# Mutating a nanobody against 2,4-dihydroxyhept-2-ene-1,7-dioic acid aldolase

Target, the aldolase from Alphaproteobacteria (possibly just one domain): METRLKSSATIPTTEAQRYMVQLCKHFGHKVPATFEGQEGRITFEMGEAAMRASPETLMIISQAADPEGLGRLEQVMASHLKRFAFREPDLAVDWRRGA

Starting nanobody: QVQLVETGGGLVQAGGSLRLSCVASGGTISTYSMGWFRQAPGKERDFVAGISRNGGKTYYQDSVKGRFTISRDNAKNTVYLQMNSLKPEDTAVYYCKATRFFPDDYLKLIRVWGRGTLVTVSS

Predicted complex (target, then binder):
């Protein structure tokens, strides 16, 4: 029972739902992952990633109990998104840590 | 199997200082990231400070930044929290936490908690 540190990224892309589903399906082989409509959620041991897809953006909110876990979660989500987004090689994921 | 024991808690007046220690046994902490958390009555356990396994990175909750310092001495298997300029709102049970990721599964981790030590800051 711990408060959660948060980090968010809003990624401009018209492929948001496709990427969200790919992320959920990829990690769903290893950890609990679900998606429905425009929302997705992946539950790692280190923390949780929640996603919302719109026609113009993919929003990712990452949460973890400590900064080391949050940093690993940010790295895991961004690296896999970039890999799936091979047609958008300039896609950037800029995390903003929340209060 | 690593076990953690916190010591150094007690009663102190506002403006005072305390140094908490977290001593590990049953294994070395050299491969663990270490942290301190605190829980005030009726509240969730909050992150206070963290330190990477090699000591190269430290992290602090905003409300303690500049007042608290985390450090580690791997030779003594111990992590410290130096708490200066203490305030009544720092009153809580302080817990030490050890975390490491498995080398062959970057998604898997081990968490170990200590049993806690009480810090009471009076006005």
């Amino acid at each position: 029972m711990e408060t959660r540190l948060k980090s968010s990224a809003t990624i401009p892309t018209t492929e948001a739902q496709r990427y969200m589903v790919q992320l959920c399906k990829h990690f769903g082989h290893k950890v609990p992952a679900t998606f429905e409509g425009q929302e997705g959620r992946i539950t790692f041991e280190m923390g949780e990633a929640a996603m919302r897809a719109s026609p113009e953006t993919l929003m990712i909110i990452s949460q973890a109990a400590d900064p080391e876990g949050l940093g690993r979660l940010e790295q895991v989500m961004a690296s896999h998104l970039k890999r799936f987004a091979f047609r958008e090689p300039d896609l950037a994921v800029d995390w903003r840590r929340g209060a | 199997q690593v076990q953690l024991v916190e010591t150094g808690g007690g009663l102190v007046q506002a403006g005072g200082s305390l140094r908490l220690s977290c001593v590990a046994s049953g294994g070395t902490i050299s491969t663990y990231s270490m942290g301190w958390f605190r829980q005030a009555p009726g509240k969730e356990r909050d992150f206070v400070a963290g330190i990477s396994r090699n000591g190269g990175k430290t992290y602090y909750q905003d409300s303690v930044k500049g007042r608290f310092t985390i450090s580690r001495d791997n030779a003594k298997n111990t992590v410290y929290l130096q708490m200066n300029s203490l305030k009544p709102e720092d009153t809580a049970v302080y817990y030490c936490k050890a975390t490491r990721f498995f080398p062959d599964d970057y998604l898997k981790l081990i968490r170990v908690w200590g049993r806690g030590t009480l810090v009471t800051v009076s006005s």

The site included a helical stretch of the target (Pro67, Glu68, Gly69, Arg72), a largely hydrophobic patch (Phe27, Phe44, Val76), the Glu45–Met46 loop and the N-terminus. The nanobody's CDR3 covered much of this surface, while CDR1 and CDR2 met the start of the helix and the framework held the N-terminus.

All structures and binding effects here were computed rather than measured, so they may be mistaken. Numbering is sequential along each chain and follows no antibody scheme. Each trial was compared with the parent, the best design up to that point.

## Pro67 and the hydrophobic patch

In trial 1, our model estimated that Tyr59→Leu/Leu107→Ile greatly diminished binding. In the parent, Tyr59 of CDR2 rested on the target's Pro67, and Leu107 of CDR3 sat against the target's Phe27, Phe44 and Val76. The variant could not be placed reliably, so it was unclear whether the lost ring or the shifted side-chain branch mattered more.

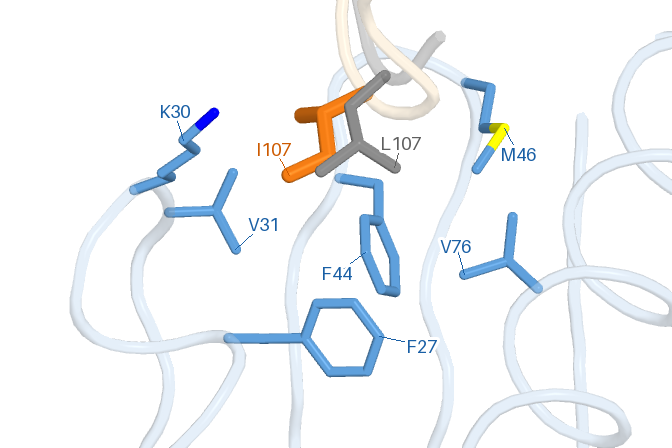
Leu107→Ile near the target's Phe27, Phe44 and Val76, with the old side chain gray, the new one orange and target residues blue. These views use one predicted model apiece and draw its polar contacts as dashes; the text goes by what most predictions agree on, which may be fewer bonds.

In trial 2, Leu107→Thr/Leu109→Val seemed favorable to predicted binding. The smaller, more polar Thr107 gave up leucine's hydrophobic contacts and lay against the target's Lys30. Val109 stayed on the target's Glu45 and Met46, though without the earlier backbone hydrogen bond. The contacts offered no obvious reason for the gain, and neither mutation could be credited alone. Both were carried forward.

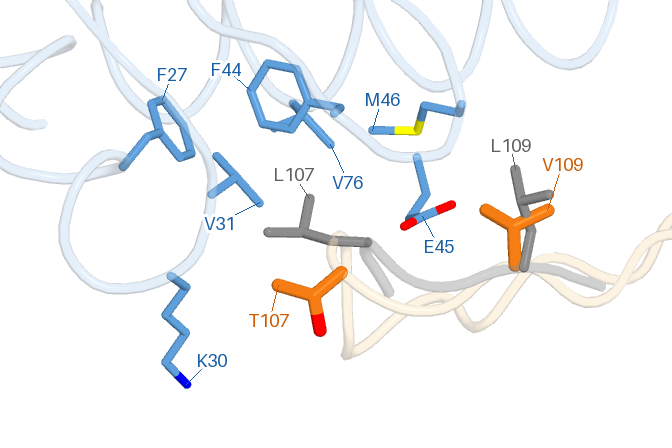
Leu107→Thr/Leu109→Val with the target's Phe27, Lys30, Phe44, Glu45 and Met46.

## CDR3 along Arg72 and Glu45

Trial 3, Phe101→Leu, likely made the nanobody a looser binder in the model. Phe101 lay over the target's Glu68 and Gly69. Leucine kept those contacts and also touched Arg72, but the binder's Ser33 lost its hydrogen bond to Glu68. A flat ring may cover this helix surface better than a branched chain, particularly where glycine leaves the backbone exposed.

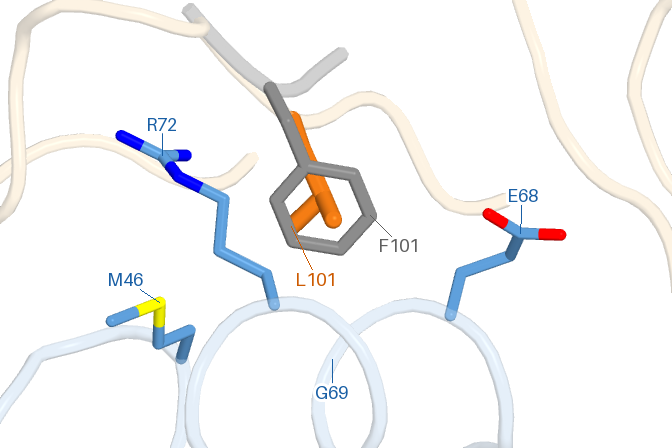
Phe101→Leu beside the target's Glu68, Gly69 and Arg72.

In trial 4, predicted affinity for the Phe102→Thr/Arg111→Tyr variant went down sharply. The binder's Phe102 had made a backbone hydrogen bond to the target's Arg72, while Arg111 held the target's Glu45 by a salt bridge and a hydrogen bond to its backbone. Both replacements only grazed the target. Weakening two polar attachments together may have been too much, despite a new salt bridge from the binder's Lys108 to Glu45.

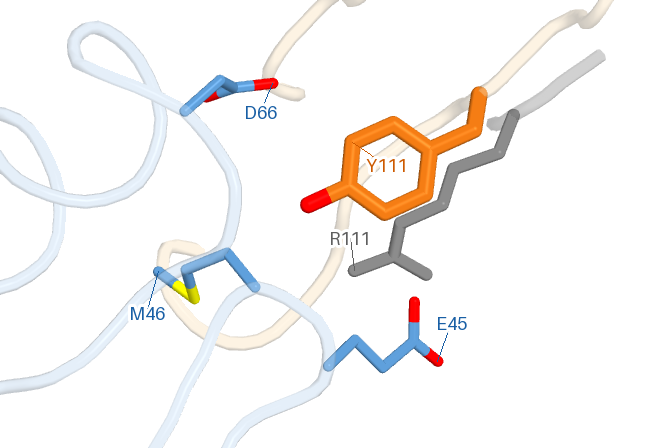
Arg111→Tyr near the target's Glu45, Met46 and Asp66.

## CDR2 at the start of the helix

For trial 5, the model suggested that Tyr59→Phe left affinity much lower than before. Phenylalanine still covered the target's Pro67 and also touched Glu68, while the framework lost contacts with the target's Glu2 and Thr3. Only a hydroxyl had been removed, and it had shown no hydrogen bond to the target, so the local contacts did not explain so large a drop.

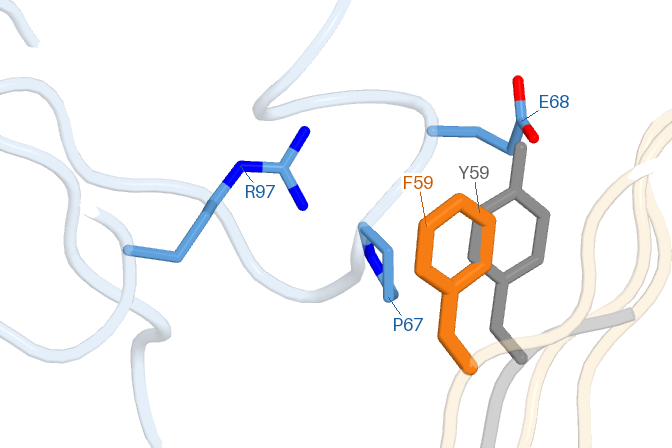
Tyr59→Phe next to the target's Pro67 and Glu68.

In trial 6, our model estimated that Tyr59→Trp boosted binding. The indole extended tyrosine's contact from the target's Pro67 to Glu68. Aromatic faces stack well on proline, but phenylalanine had reached the same residues and fared badly. One reading is that this position suits a broad ring that also carries a polar group, as tyrosine and tryptophan do. Trp59 joined the parent.

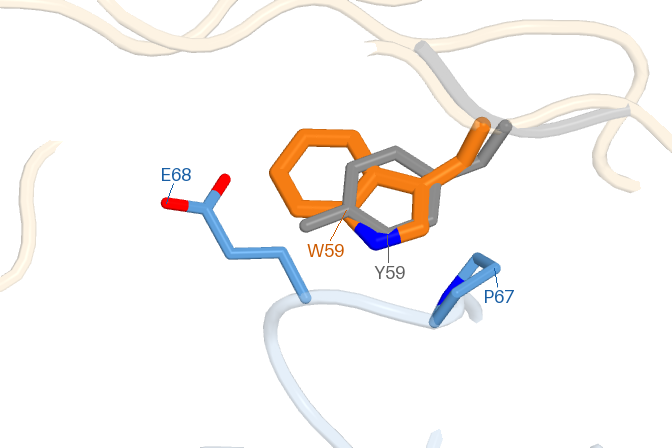
Tyr59→Trp against the target's Pro67 and Glu68.

## Across the CDR3 surface

In trial 7, Phe102→Glu/Val109→Thr appeared strongly unfavorable to predicted binding. Glu102 retained the backbone hydrogen bond to the target's Arg72 but formed no salt bridge with it. Thr109 stayed on the target's Glu45 and lost Met46. Threonine is nearly valine's shape, so its hydroxyl may have been a poor neighbor for methionine, although losing the ring at 102 could also have contributed.

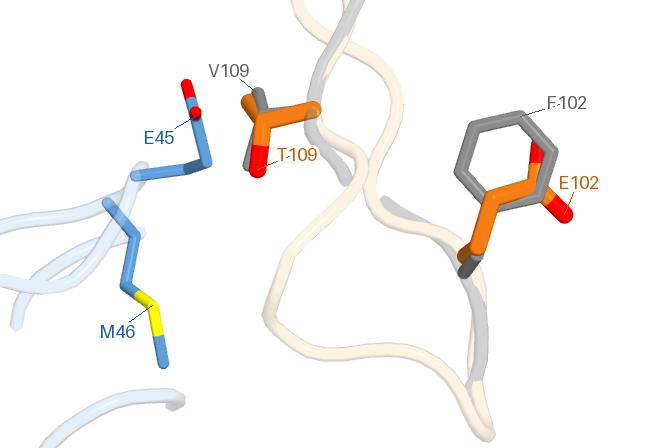
Val109→Thr/Phe102→Glu with the target's Glu45 and Met46.

Trial 8, Tyr106→Arg/Arg111→Asp, was expected to make a far looser binder. Tyr106 had nestled against the target's Phe27 and Phe44, and Arg111 had paired with the target's Glu45. No dependable binding pose emerged. Plausibly, arginine brought an unwelcome charge to the hydrophobic patch, aspartate repelled Glu45, or both.

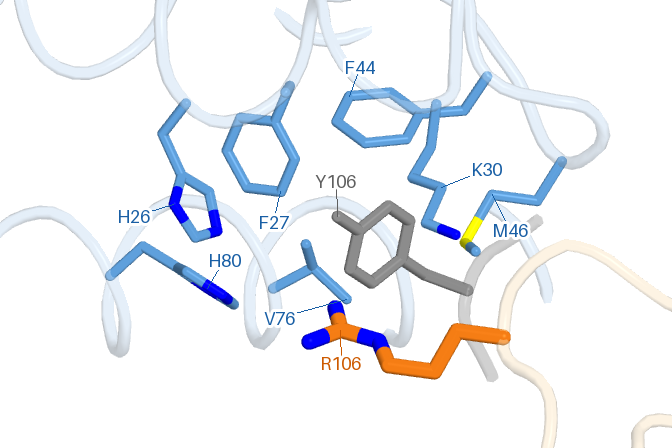
Tyr106→Arg laid onto the earlier design's pose, near the target's Phe27, Lys30, Phe44 and Val76.

In trial 9, predicted affinity for the Phe101→Tyr/Val109→Leu variant went up. Tyr101 preserved the ring's contacts with the target's Glu68, Gly69 and Arg72 and added a hydrogen bond to the Gly69 backbone. Leu109, the starting residue, offered more nonpolar surface than valine to the target's Glu45 and Met46. Either could have helped, even though the binder lost Phe102's backbone hydrogen bond and Arg111's salt bridge. This variant became the parent.

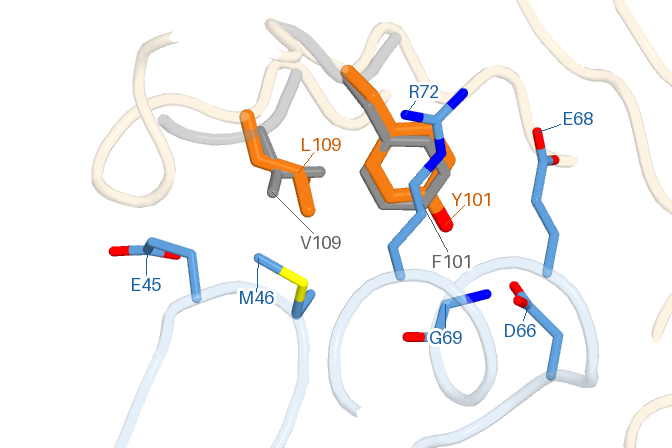
Phe101→Tyr/Val109→Leu with the target's Glu45, Met46, Glu68, Gly69 and Arg72.

## CDR1 and CDR3 around Glu68 and Phe27

For trial 10, the model suggested that Ser33→Val left affinity far below the parent's. Ser33 of CDR1 had hydrogen-bonded to the target's Glu68, whereas valine could only lean on it. Nothing else changed at the interface, so the likely cost was replacing the carboxylate's polar partner with a hydrophobic group.

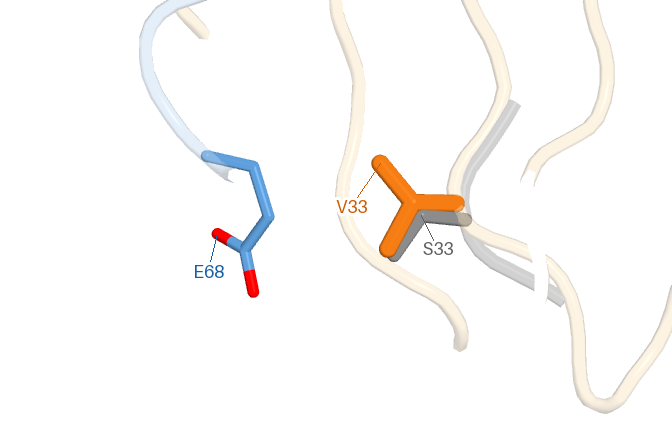
Ser33→Val facing the target's Glu68.

In trial 11, our model estimated that Tyr101→Pro/Thr107→Arg weakened binding severely. Tyr101 had covered the target's helix and bonded to Gly69, while Thr107 touched the target's Lys30 and Val31. The variant's position on the target was too uncertain to read contacts from. Proline lacks both the aromatic face and the hydroxyl, and arginine would bring positive charge toward Lys30, so either might have been responsible.

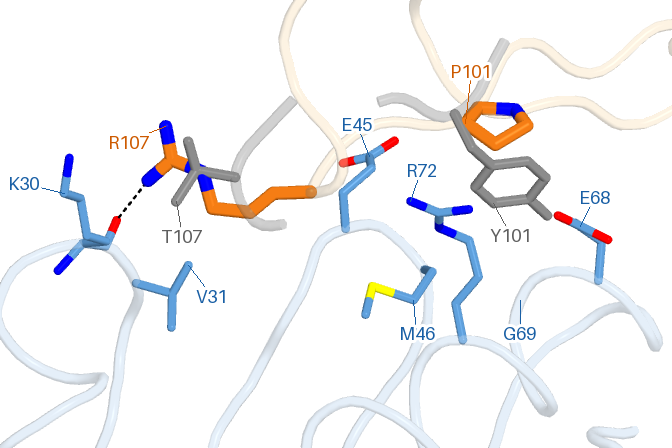
Tyr101→Pro/Thr107→Arg with the target's Lys30, Val31, Glu68, Gly69 and Arg72.

In trial 12, Tyr106→Pro/Arg111→Ile seemed roughly inconsequential for predicted binding. Pro106 touched the target's Val76 in place of Phe27 and Phe44, and Ile111 gave up the hydrogen bond to Glu45 without finding a stable partner. New salt bridges, from the binder's Asp105 to the target's Lys30 and the binder's Arg45 to the target's Glu2, may have compensated. Neither original side chain looked indispensable, but the parent was kept.

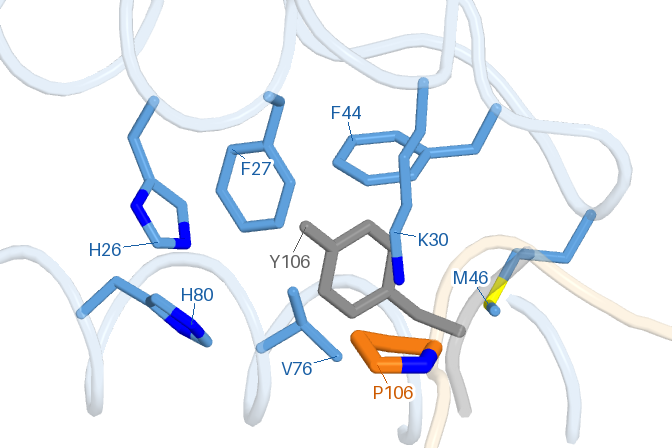
Tyr106→Pro near the target's Phe27, Phe44 and Val76.

Trial 13, Ser33→Arg/Tyr106→Leu, likely produced a much looser binder, going by the model. Arg33 replaced serine's hydrogen bond with a salt bridge to the target's Glu68, but also came close to the positively charged Arg72. Meanwhile the binder's Tyr101 lost its hold on Glu68 and its bond to Gly69. Leu106 shifted from the target's phenylalanines to Val76. Proline had done likewise without overall harm, which cast suspicion on the bulky arginine without isolating it.

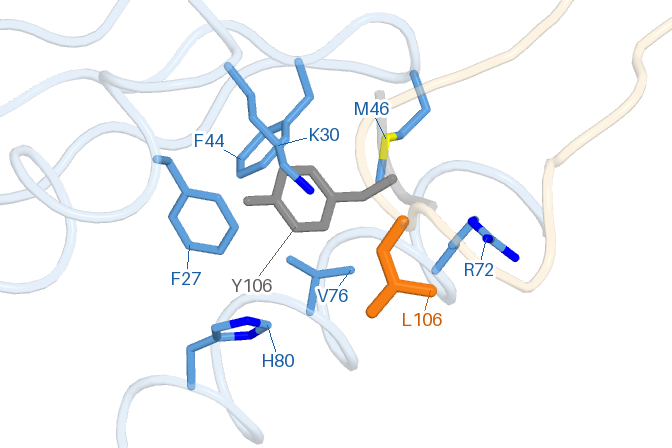
Tyr106→Leu among the target's Phe27, Phe44 and Val76.

In trial 14, predicted affinity for the Ser33→Asp variant fell steeply. Aspartate lost serine's hydrogen bond and placed a negative charge against the target's Glu68, where repulsion would be expected. Together with the valine and arginine results, this suggested that position 33 needed a small, neutral hydrogen-bond donor.

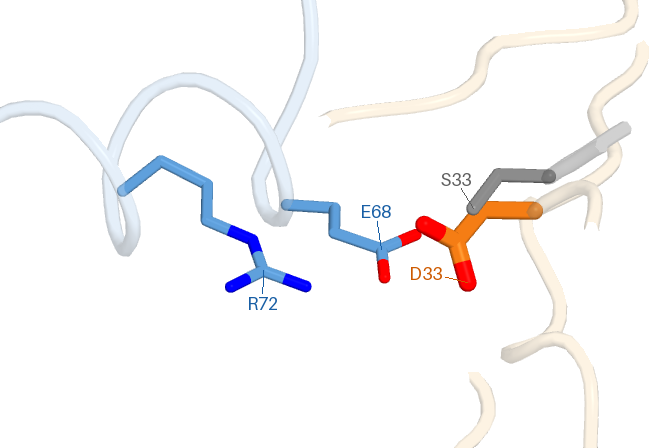
Ser33→Asp beside the target's Glu68 and Arg72.

## The Glu45–Met46 loop and the adjoining helix

For trial 15, the model suggested that Leu109→Gly/Arg111→Lys left affinity much lower than before. Without leucine's side chain, position 109 lost the target's Met46 and scarcely reached Glu45. Lys111 kept the hydrogen bond to the Glu45 backbone and added a salt bridge, so the missing hydrophobic cover was the likelier cause. The binder's Tyr101 also lost its bond to Gly69.

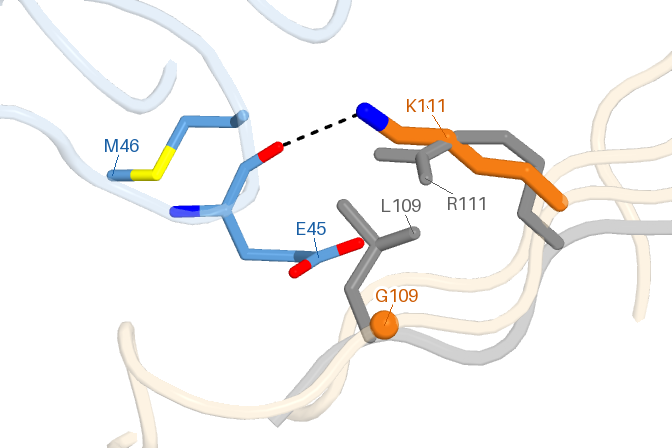
Leu109→Gly/Arg111→Lys at the target's Glu45 and Met46.

In trial 16, our model estimated that Tyr101→Trp/Pro103→Trp did not appreciably change binding. Trp101 kept the helix contacts, reached the target's Met46, and hydrogen-bonded to Glu68 instead of Gly69. Pro103 had made no lasting contact, and Trp103 only brushed the target's Arg72. One polar aromatic apparently could stand in for another at 101, while bulk at 103 found little to engage. The parent stayed as it was.

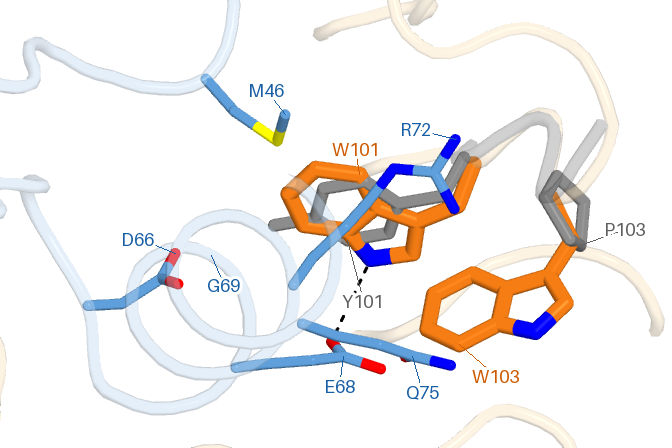
Tyr101→Trp/Pro103→Trp with the target's Met46, Glu68, Gly69 and Arg72.

In trial 17, Leu109→Lys/Arg111→Asn looked highly unfavorable to predicted binding. The parent had used Leu109 to cover the target's Glu45 and Met46, and Arg111 to reach the Glu45 backbone. The variant yielded no trustworthy complex. Lysine might seem a good match for Glu45, but its charge would also lie near Met46, and the short asparagine may not have reached the loop.

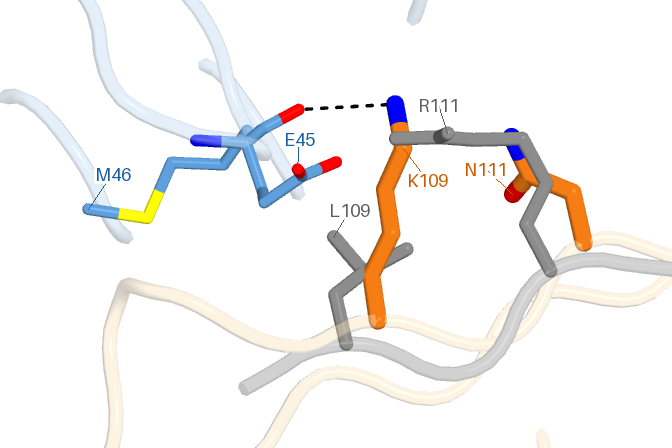
Leu109→Lys/Arg111→Asn near the target's Glu45 and Met46.

Trial 18, Trp59→Thr/Leu109→Val, was predicted to give a far looser binder. Thr59 still touched the target's Pro67 but no longer Glu68. Val109 kept leucine's partners, the target's Glu45 and Met46, and the binder's Arg111 regained its salt bridge. Since valine had served in earlier parents, losing the indole was the more probable cause, though the mutations were not separated here.

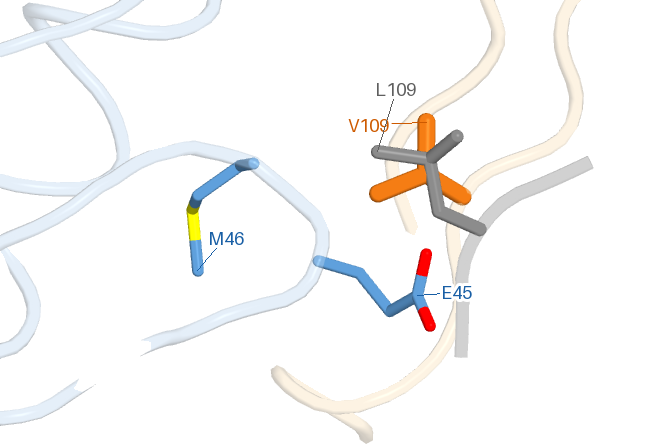
Leu109→Val against the target's Glu45 and Met46.

## What the target wants from a binder

The best design came from trial 9 and was predicted to bind far better than the starting nanobody, with a confidently modelled interface. It carried Tyr59→Trp/Phe101→Tyr/Leu107→Thr, with position 109 back at leucine.

Final nanobody: QVQLVETGGGLVQAGGSLRLSCVASGGTISTYSMGWFRQAPGKERDFVAGISRNGGKTWYQDSVKGRFTISRDNAKNTVYLQMNSLKPEDTAVYYCKATRYFPDDYTKLIRVWGRGTLVTVSS

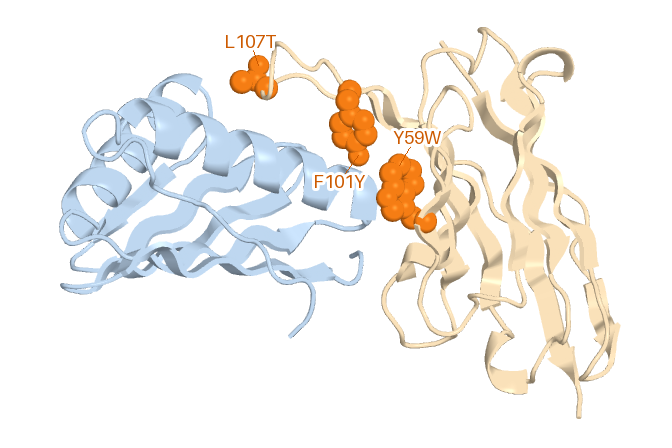
The final complex, with the target pale blue, the binder pale orange and the side chains that differ from the start as orange spheres.

Along the target's helix, the predictions favored a small neutral donor at binder position 33, serine, to meet Glu68. They favored tryptophan at 59 over Pro67, and an aromatic at 101 across Glu68, Gly69 and Arg72, probably best with a hydrogen-bond donor.

Against the target's Glu45 and Met46, they favored an aliphatic side chain at 109, leucine or valine. Threonine suited 107 beside Lys30 and Val31, though it was never tested alone. The binder's Tyr106 and Arg111 made sensible contacts but could be replaced together by proline and isoleucine at little predicted cost. The binder's framework grip on the N-terminus and its Lys97 salt bridge to the target's Asp66 persisted but were never tested by mutation.

The clearest things to avoid, on these predictions, were valine or aspartate at 33, phenylalanine at 59 and leucine at 101. Paired mutations also argued, less directly, against smaller nonaromatic residues at 59, replacing Phe102, arginine at 33, 106 or 107, and glycine or a polar side chain at 109.